The target is a bacterial ACT domain-containing protein.

Target sequence: MLIGAEGITIRVEVRIVEQLAVFIANKPGTLAEVCDALAAERVNIYGLTVSDTVDHAVVRLVVSDTRKALAIFETRGTLVLETEVLMFENDNRPGSLSRIAAALSKAKINIEYAYLASMPSARKGLLIVRVADPKKALKVLQSAKLFENE

Starting binder sequence: DELEKEAKKRMEEYSKITGMEIHKGSLLDANISEEELDKFTKSVAEFLMKEGKNVGKLAGVPEFPKDLSEEEKKKLLKNLKKFFQFLKNYYKNQ

All structures and effects on binding described here are computed by a model, not measured.

## Candidate 1: F47→Y

The first swap, F47→Y, adds a hydroxyl to a ring in the binder's second helix. The model cannot reliably place the starting binder, so the contacts of F47 are unknown. Computed binding goes up, and this candidate becomes the reference, the design that further swaps are made on and compared with. Y47 lies against target residues A21, F23, V58 and L81, a hydrophobic strand surface that plausibly suits an aromatic ring. These contacts do not explain what the hydroxyl adds.

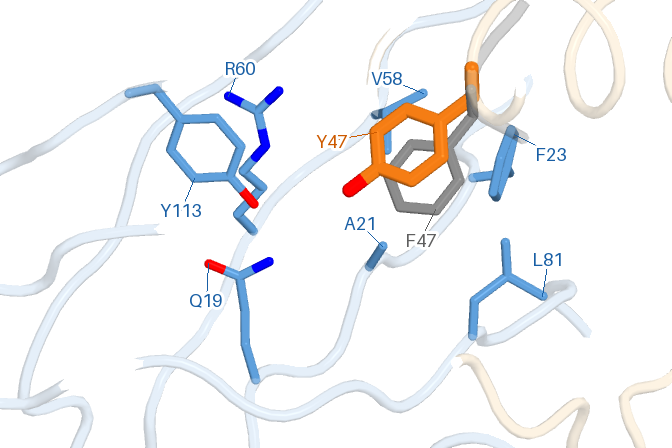
F47→Y, with the old side chain gray, the new one orange, and target residues including A21, F23, V58, R60 and L81 blue. These views use one predicted model apiece and draw its polar contacts as dashes; a bond that most other predictions lack is treated as absent in the text.

## Candidate 2: S26→D

Binder loop residue S26 rests against the target's G77, and S26→D replaces its hydroxyl with a carboxylate. The candidate ranks worse, so serine stays. No reliable binding arrangement emerges, which leaves the cause uncertain. A negative charge may be hard to accommodate so close to the target's loop backbone.

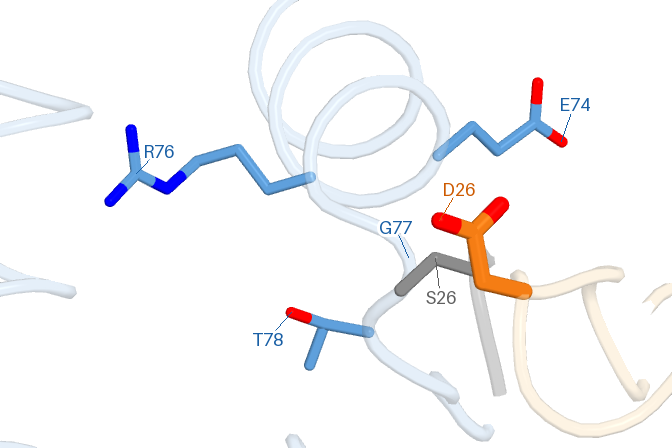
S26→D beside target residues E74, R76, G77 and T78.

## Candidate 3: K24→P

K24→P puts proline in a binder loop where lysine only grazes the target's E74 and T78. The result is a predicted gain, and the swap is carried forward. P24 itself makes only marginal contact with target residues T78 and L79, but its neighbor H23 now packs against the target's V80. Proline restricts backbone motion and may help hold the adjoining binder strand in position.

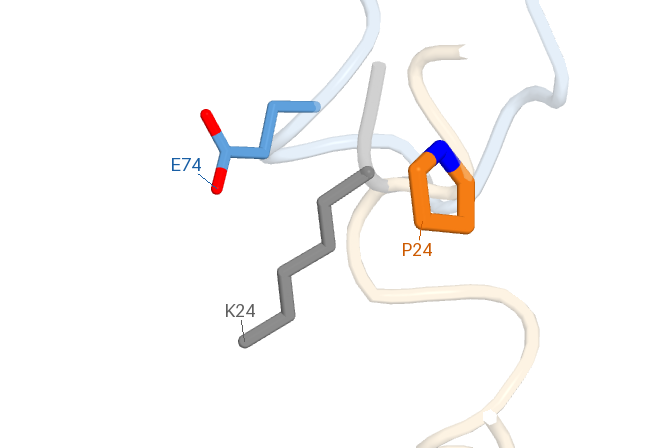
K24→P shown with target residue E74.

## Candidate 4: F84→Q

In the binder's fourth helix, F84 contacts the target's L79; F84→Q exchanges its ring for a polar amide. Computed binding goes down sharply, and the reference keeps F84. Q84 has no persistent target contact. Binder F40 also loses its packing against target F23, and binder K50 its hydrogen bond to target S51. These wider losses suggest that a hydrophobic residue at position 84 helps support the second helix.

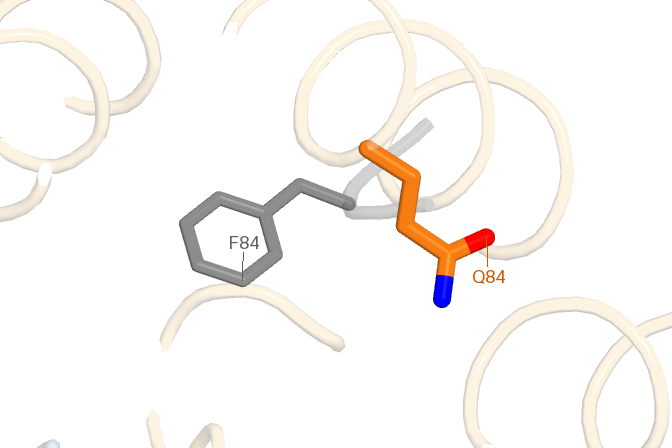
F84→Q, with the old binder superimposed on the new pose and no target residue near enough to draw.

## Candidate 5: Y14→A

Y14→A removes a ring from the binder's first helix that lightly brushes the target's L81. By the model, this candidate is less likely to bind, and it is set aside. A14 makes no lasting contact with the target. Although the original contact is light, a large side chain may be needed here to fill the space beside the hydrophobic patch.

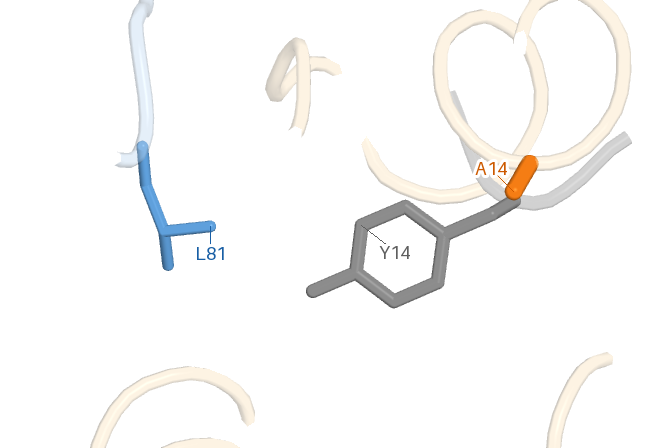
Y14→A near target residue L81.

## Candidate 6: L27→S + S43→Q

L27→S + S43→Q alters two binder sites. Loop residue L27 leans on the target's G77, while S43, in the second helix, packs against target F23, T53 and H56 and hydrogen-bonds to the latter two. The pair produces a large predicted loss, and neither swap is kept.

S27 forms hydrogen bonds with target G77, and binder E51 gains a backbone hydrogen bond to target R130. However, Q43 retains only the F23 contact, binder K39 parts from target D55, and binder F40 parts from target F23 and H56. Glutamine may be too long for the site that serine fills, although the effects of the two swaps cannot be separated.

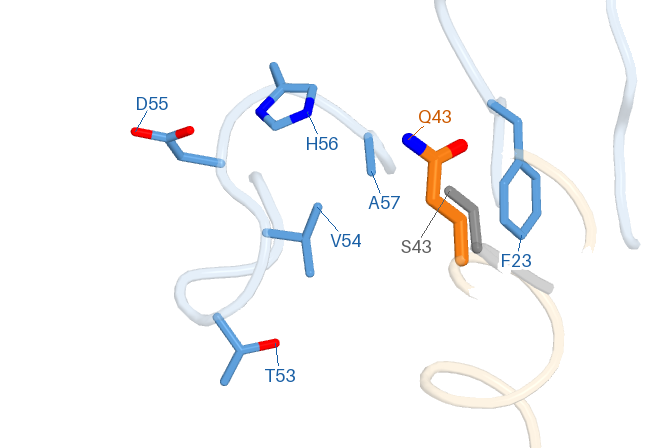
S43→Q among target residues including F23, T53, D55 and H56.

## Candidate 7: E21→T + F40→L

This candidate combines E21→T + F40→L. On the binder's strand, E21 pairs with the target's E82 through a backbone hydrogen bond, bringing two negative charges close together. In the second helix, F40 touches target F23 and H56. Together the swaps are expected to enhance affinity, and both enter the reference.

T21 preserves the backbone bond without the like-charge pairing, while L40 keeps both packing partners and adds target L79. Reduced repulsion, a better hydrophobic fit or both could be responsible.

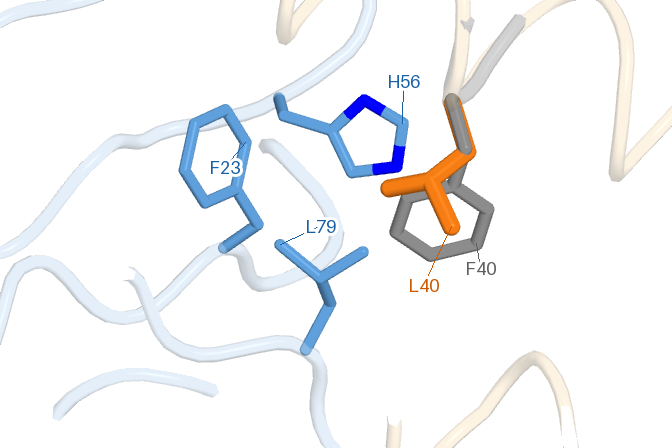
F40→L with target residues F23, H56 and L79.

## Candidate 8: V44→W

V44, in the binder's second helix, sits against the target's F23 and L79. V44→W introduces a much larger hydrophobic side chain. The candidate ranks worse than the reference and is dropped. W44 still touches F23 but contacts target L81 in place of L79. The indole is probably too bulky to sit where valine does.

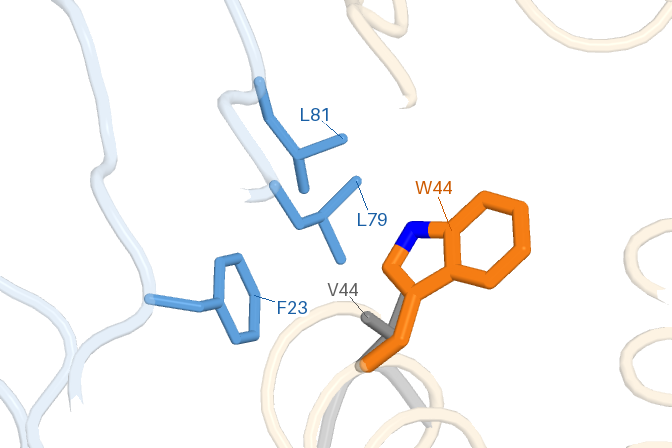
V44→W alongside target residues F23, L79 and L81.

## Candidate 9: V44→S

V44→S places a small polar residue at the same binder position, where valine meets target F23 and L79. Computed binding is essentially unchanged, and valine is retained. S44 only skims F23, but new packing appears elsewhere: binder Y14, I22 and Y47 meet target L81, L79 and S51, respectively. These contacts may offset the loss, and the site seems to tolerate a smaller residue better than a larger one.

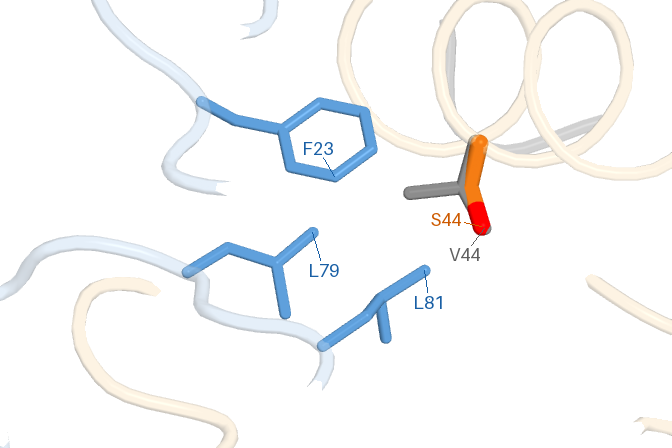
V44→S alongside target residues F23, L79 and L81.

## Candidate 10: T21→R

T21→R adds a positive charge to the binder's strand, where threonine shares a backbone hydrogen bond with the target's E82. The candidate ranks about level with the reference, which keeps T21. R21 makes the same backbone bond and forms no salt bridge with E82. The contact appears to depend on the main chain, so an opposite charge nearby brings no evident benefit.

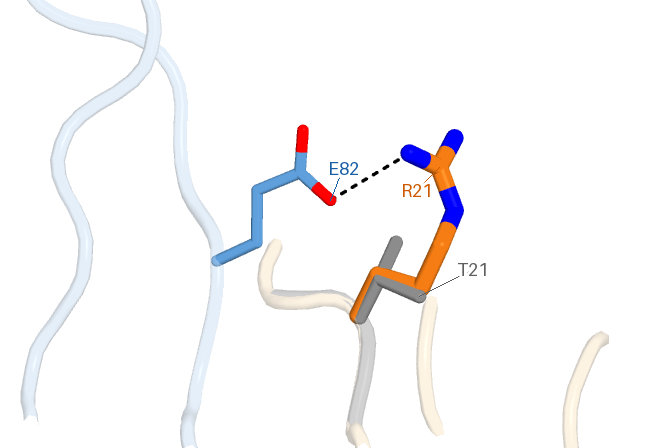
T21→R next to target residue E82.

## Candidate 11: Y14→F

Y14→F removes the hydroxyl from a tyrosine in the binder's first helix that has no stable target contact in the current reference. The model rates this candidate more likely to bind, making it the new reference. F14 packs against the target's L81. Taken with the predicted loss for alanine, this suggests that the site favors a large, fully nonpolar side chain.

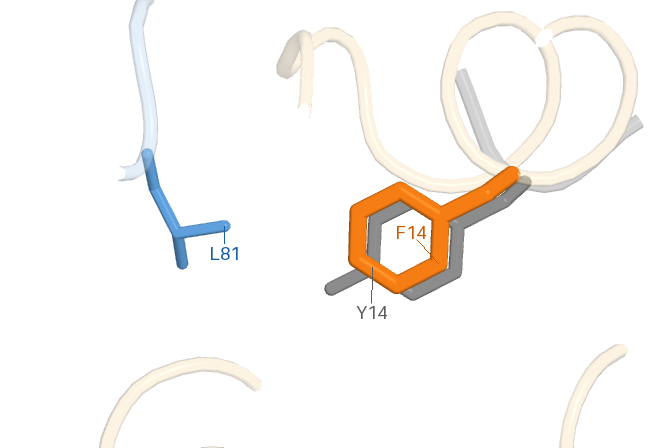
Y14→F near target residue L81.

## Candidate 12: Y47→R

In the reference, binder Y47 covers target A21, F23, V58 and L81 and hydrogen-bonds to target R60. Y47→R substitutes a flexible, positively charged side chain. A large predicted loss follows, and tyrosine stays.

R47 keeps much of the packing but loses A21 and brings its charge close to R60. Binder K50 loses its hydrogen bond to the backbone of target D52, and binder E51 trades its salt bridge with target R130 for a backbone hydrogen bond. Repulsion from R60 probably unsettles this end of the helix.

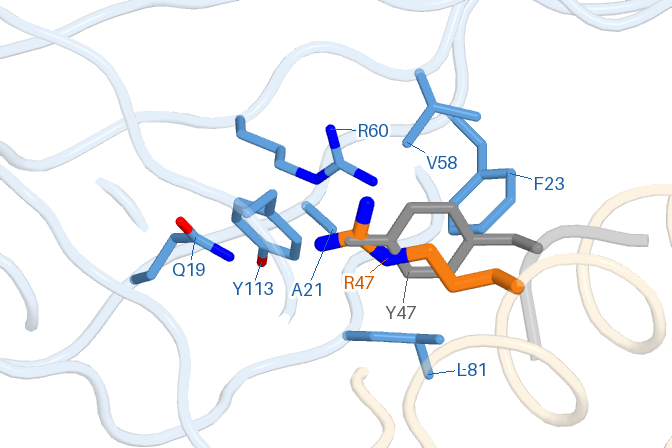
Y47→R among target residues including A21, F23, V58, R60 and L81.

## Candidate 13: M20→Q + E51→D

M20→Q + E51→D changes a binder loop and the second helix. M20 contacts target L81, while E51 forms salt bridges with target R60 and R130 and lies near the target's acidic E112. The predicted effect is neutral, and neither swap is adopted. Q20 touches both L81 and target T83, whereas the shorter D51 bridges only to R130 and is no longer close to E112. Each swap may be harmless, or their effects may cancel.

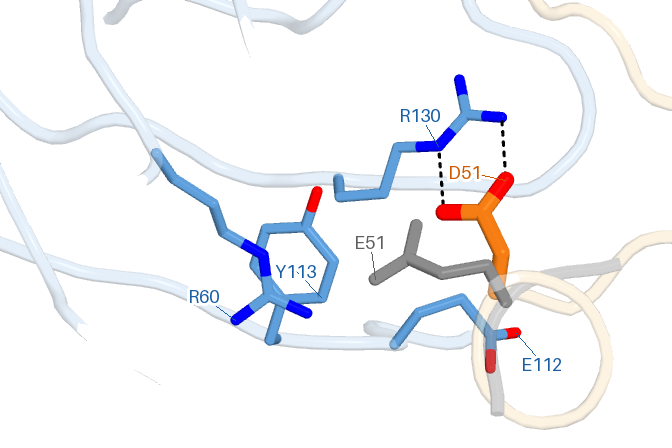
E51→D with target residues R60, E112, Y113 and R130.

## Candidate 14: V44→Y

V44→Y puts an aromatic ring where the binder's valine nestles against target F23 and L79. The swap is expected to reduce affinity substantially and is not kept. Y44 reaches both residues and also target L81, but binder F14 loses its own contact with L81, and binder E51 loses its salt bridge to target R130. As with tryptophan, excess bulk is the likely cause: a residue can touch more of the target while displacing its neighbors.

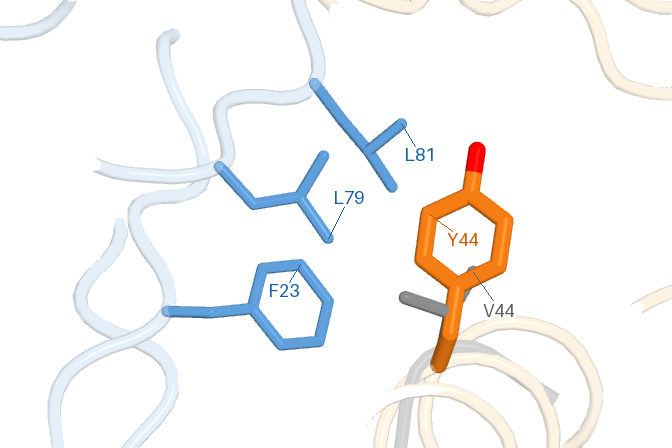
V44→Y alongside target residues F23, L79 and L81.

## Candidate 15: N89→D

N89→D turns an amide into a carboxylate in the binder's fourth helix, at a position with no consistent target contact. Computed binding holds steady, and the reference remains as it is. D89 also stays clear of the target, which probably explains the tolerance. Binder Y47 gains a contact with target S51, without apparent benefit.

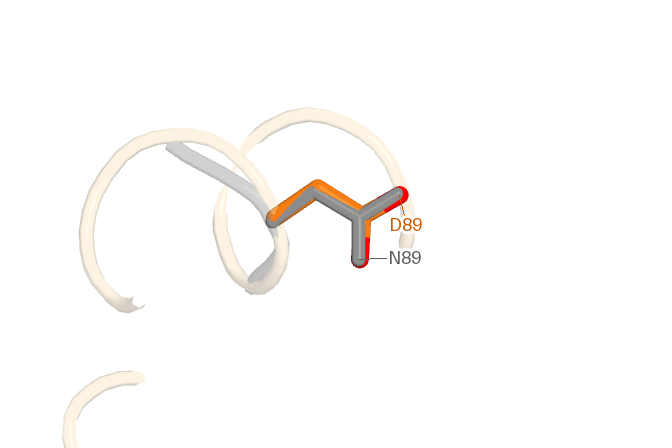
N89→D, with no target residue close enough to be shown.

## Candidate 16: Y47→E

Y47→E replaces the binder ring that spans target A21, F23, V58 and L81 and hydrogen-bonds to target R60. Computed binding goes down, so Y47 is retained.

E47 forms a salt bridge with R60 and still touches F23 and V58, but gives up A21 and L81. Binder E51 loses its own bridge to R60, and binder K50 ends up near that arginine without its bond to target D52. The loss is milder than with R47, as charge complementarity would suggest, but the new salt bridge apparently cannot replace the ring's broad packing.

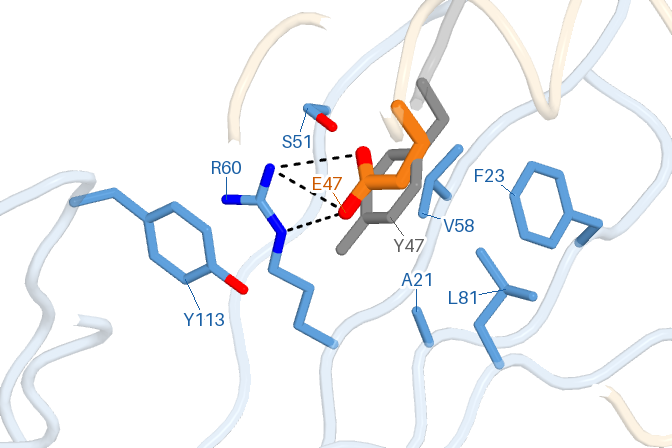
Y47→E among target residues including A21, F23, V58, R60 and L81.

## Candidate 17: F84→M

F84→M puts a flexible hydrophobic chain in the binder's fourth helix, where phenylalanine now makes only glancing contact with target L79. The candidate ranks about the same as the reference, and F84 stays. M84 packs against L79. Set against the large predicted loss with glutamine, this suggests that the position needs nonpolar character more than an aromatic ring.

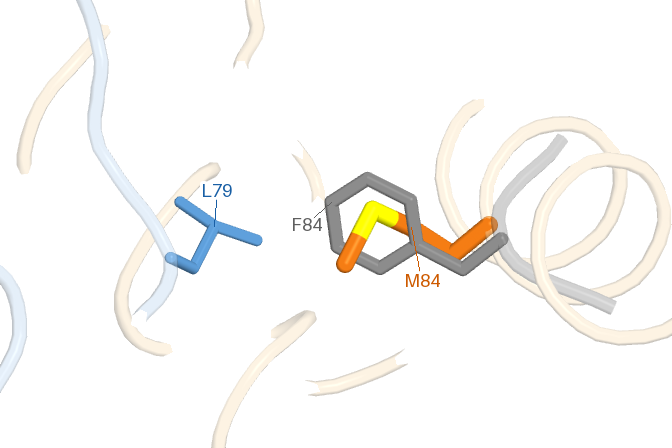
F84→M near target residue L79.

## The final design

The best design overall is candidate 11, which carries Y14→F + E21→T + K24→P + F40→L + F47→Y. It ranks far better than the starting binder, and the model is confident in its interface.

Final binder sequence: DELEKEAKKRMEEFSKITGMTIHPGSLLDANISEEELDKLTKSVAEYLMKEGKNVGKLAGVPEFPKDLSEEEKKKLLKNLKKFFQFLKNYYKNQ

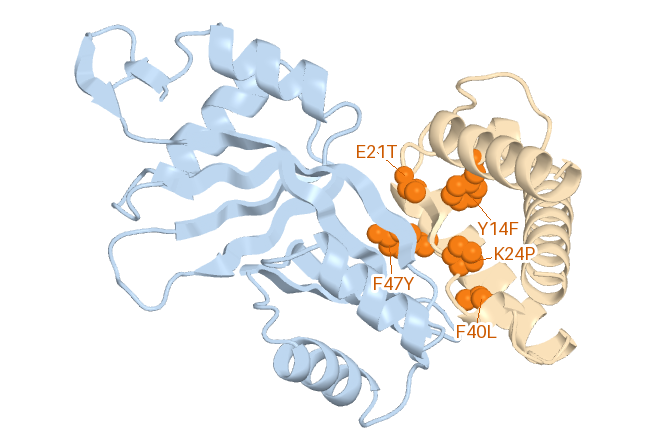
The whole final complex, with the target pale blue, the binder pale orange and side chains that differ from the start as orange spheres.

## What the predictions favor

The predictions favor a binder helix that covers the target's hydrophobic patch of A21, F23, V58, L79 and L81. Tyrosine does best of the residues tried at binder position 47, combining broad packing with a hydrogen bond to target R60. Binder L40, a compact residue at 44 and phenylalanine at 14 complete the cover, apparently supported by a hydrophobic residue at 84.

Polar contacts surround this core. Binder S43 hydrogen-bonds to target T53 and H56, and an acidic residue at binder position 51 pairs with target R130, with glutamate also reaching R60. Binder T21 and H23 pair through the backbone with target E82 and V80, followed by a loop in which the model prefers P24 and S26.

The changes to avoid in the binder, by the model, are a charge at 47 (especially a positive one), a large aromatic at 44, glutamine at 84, aspartate at 26 and alanine at 14. Lengthening S43 is also suspect, although it is tested only together with L27→S.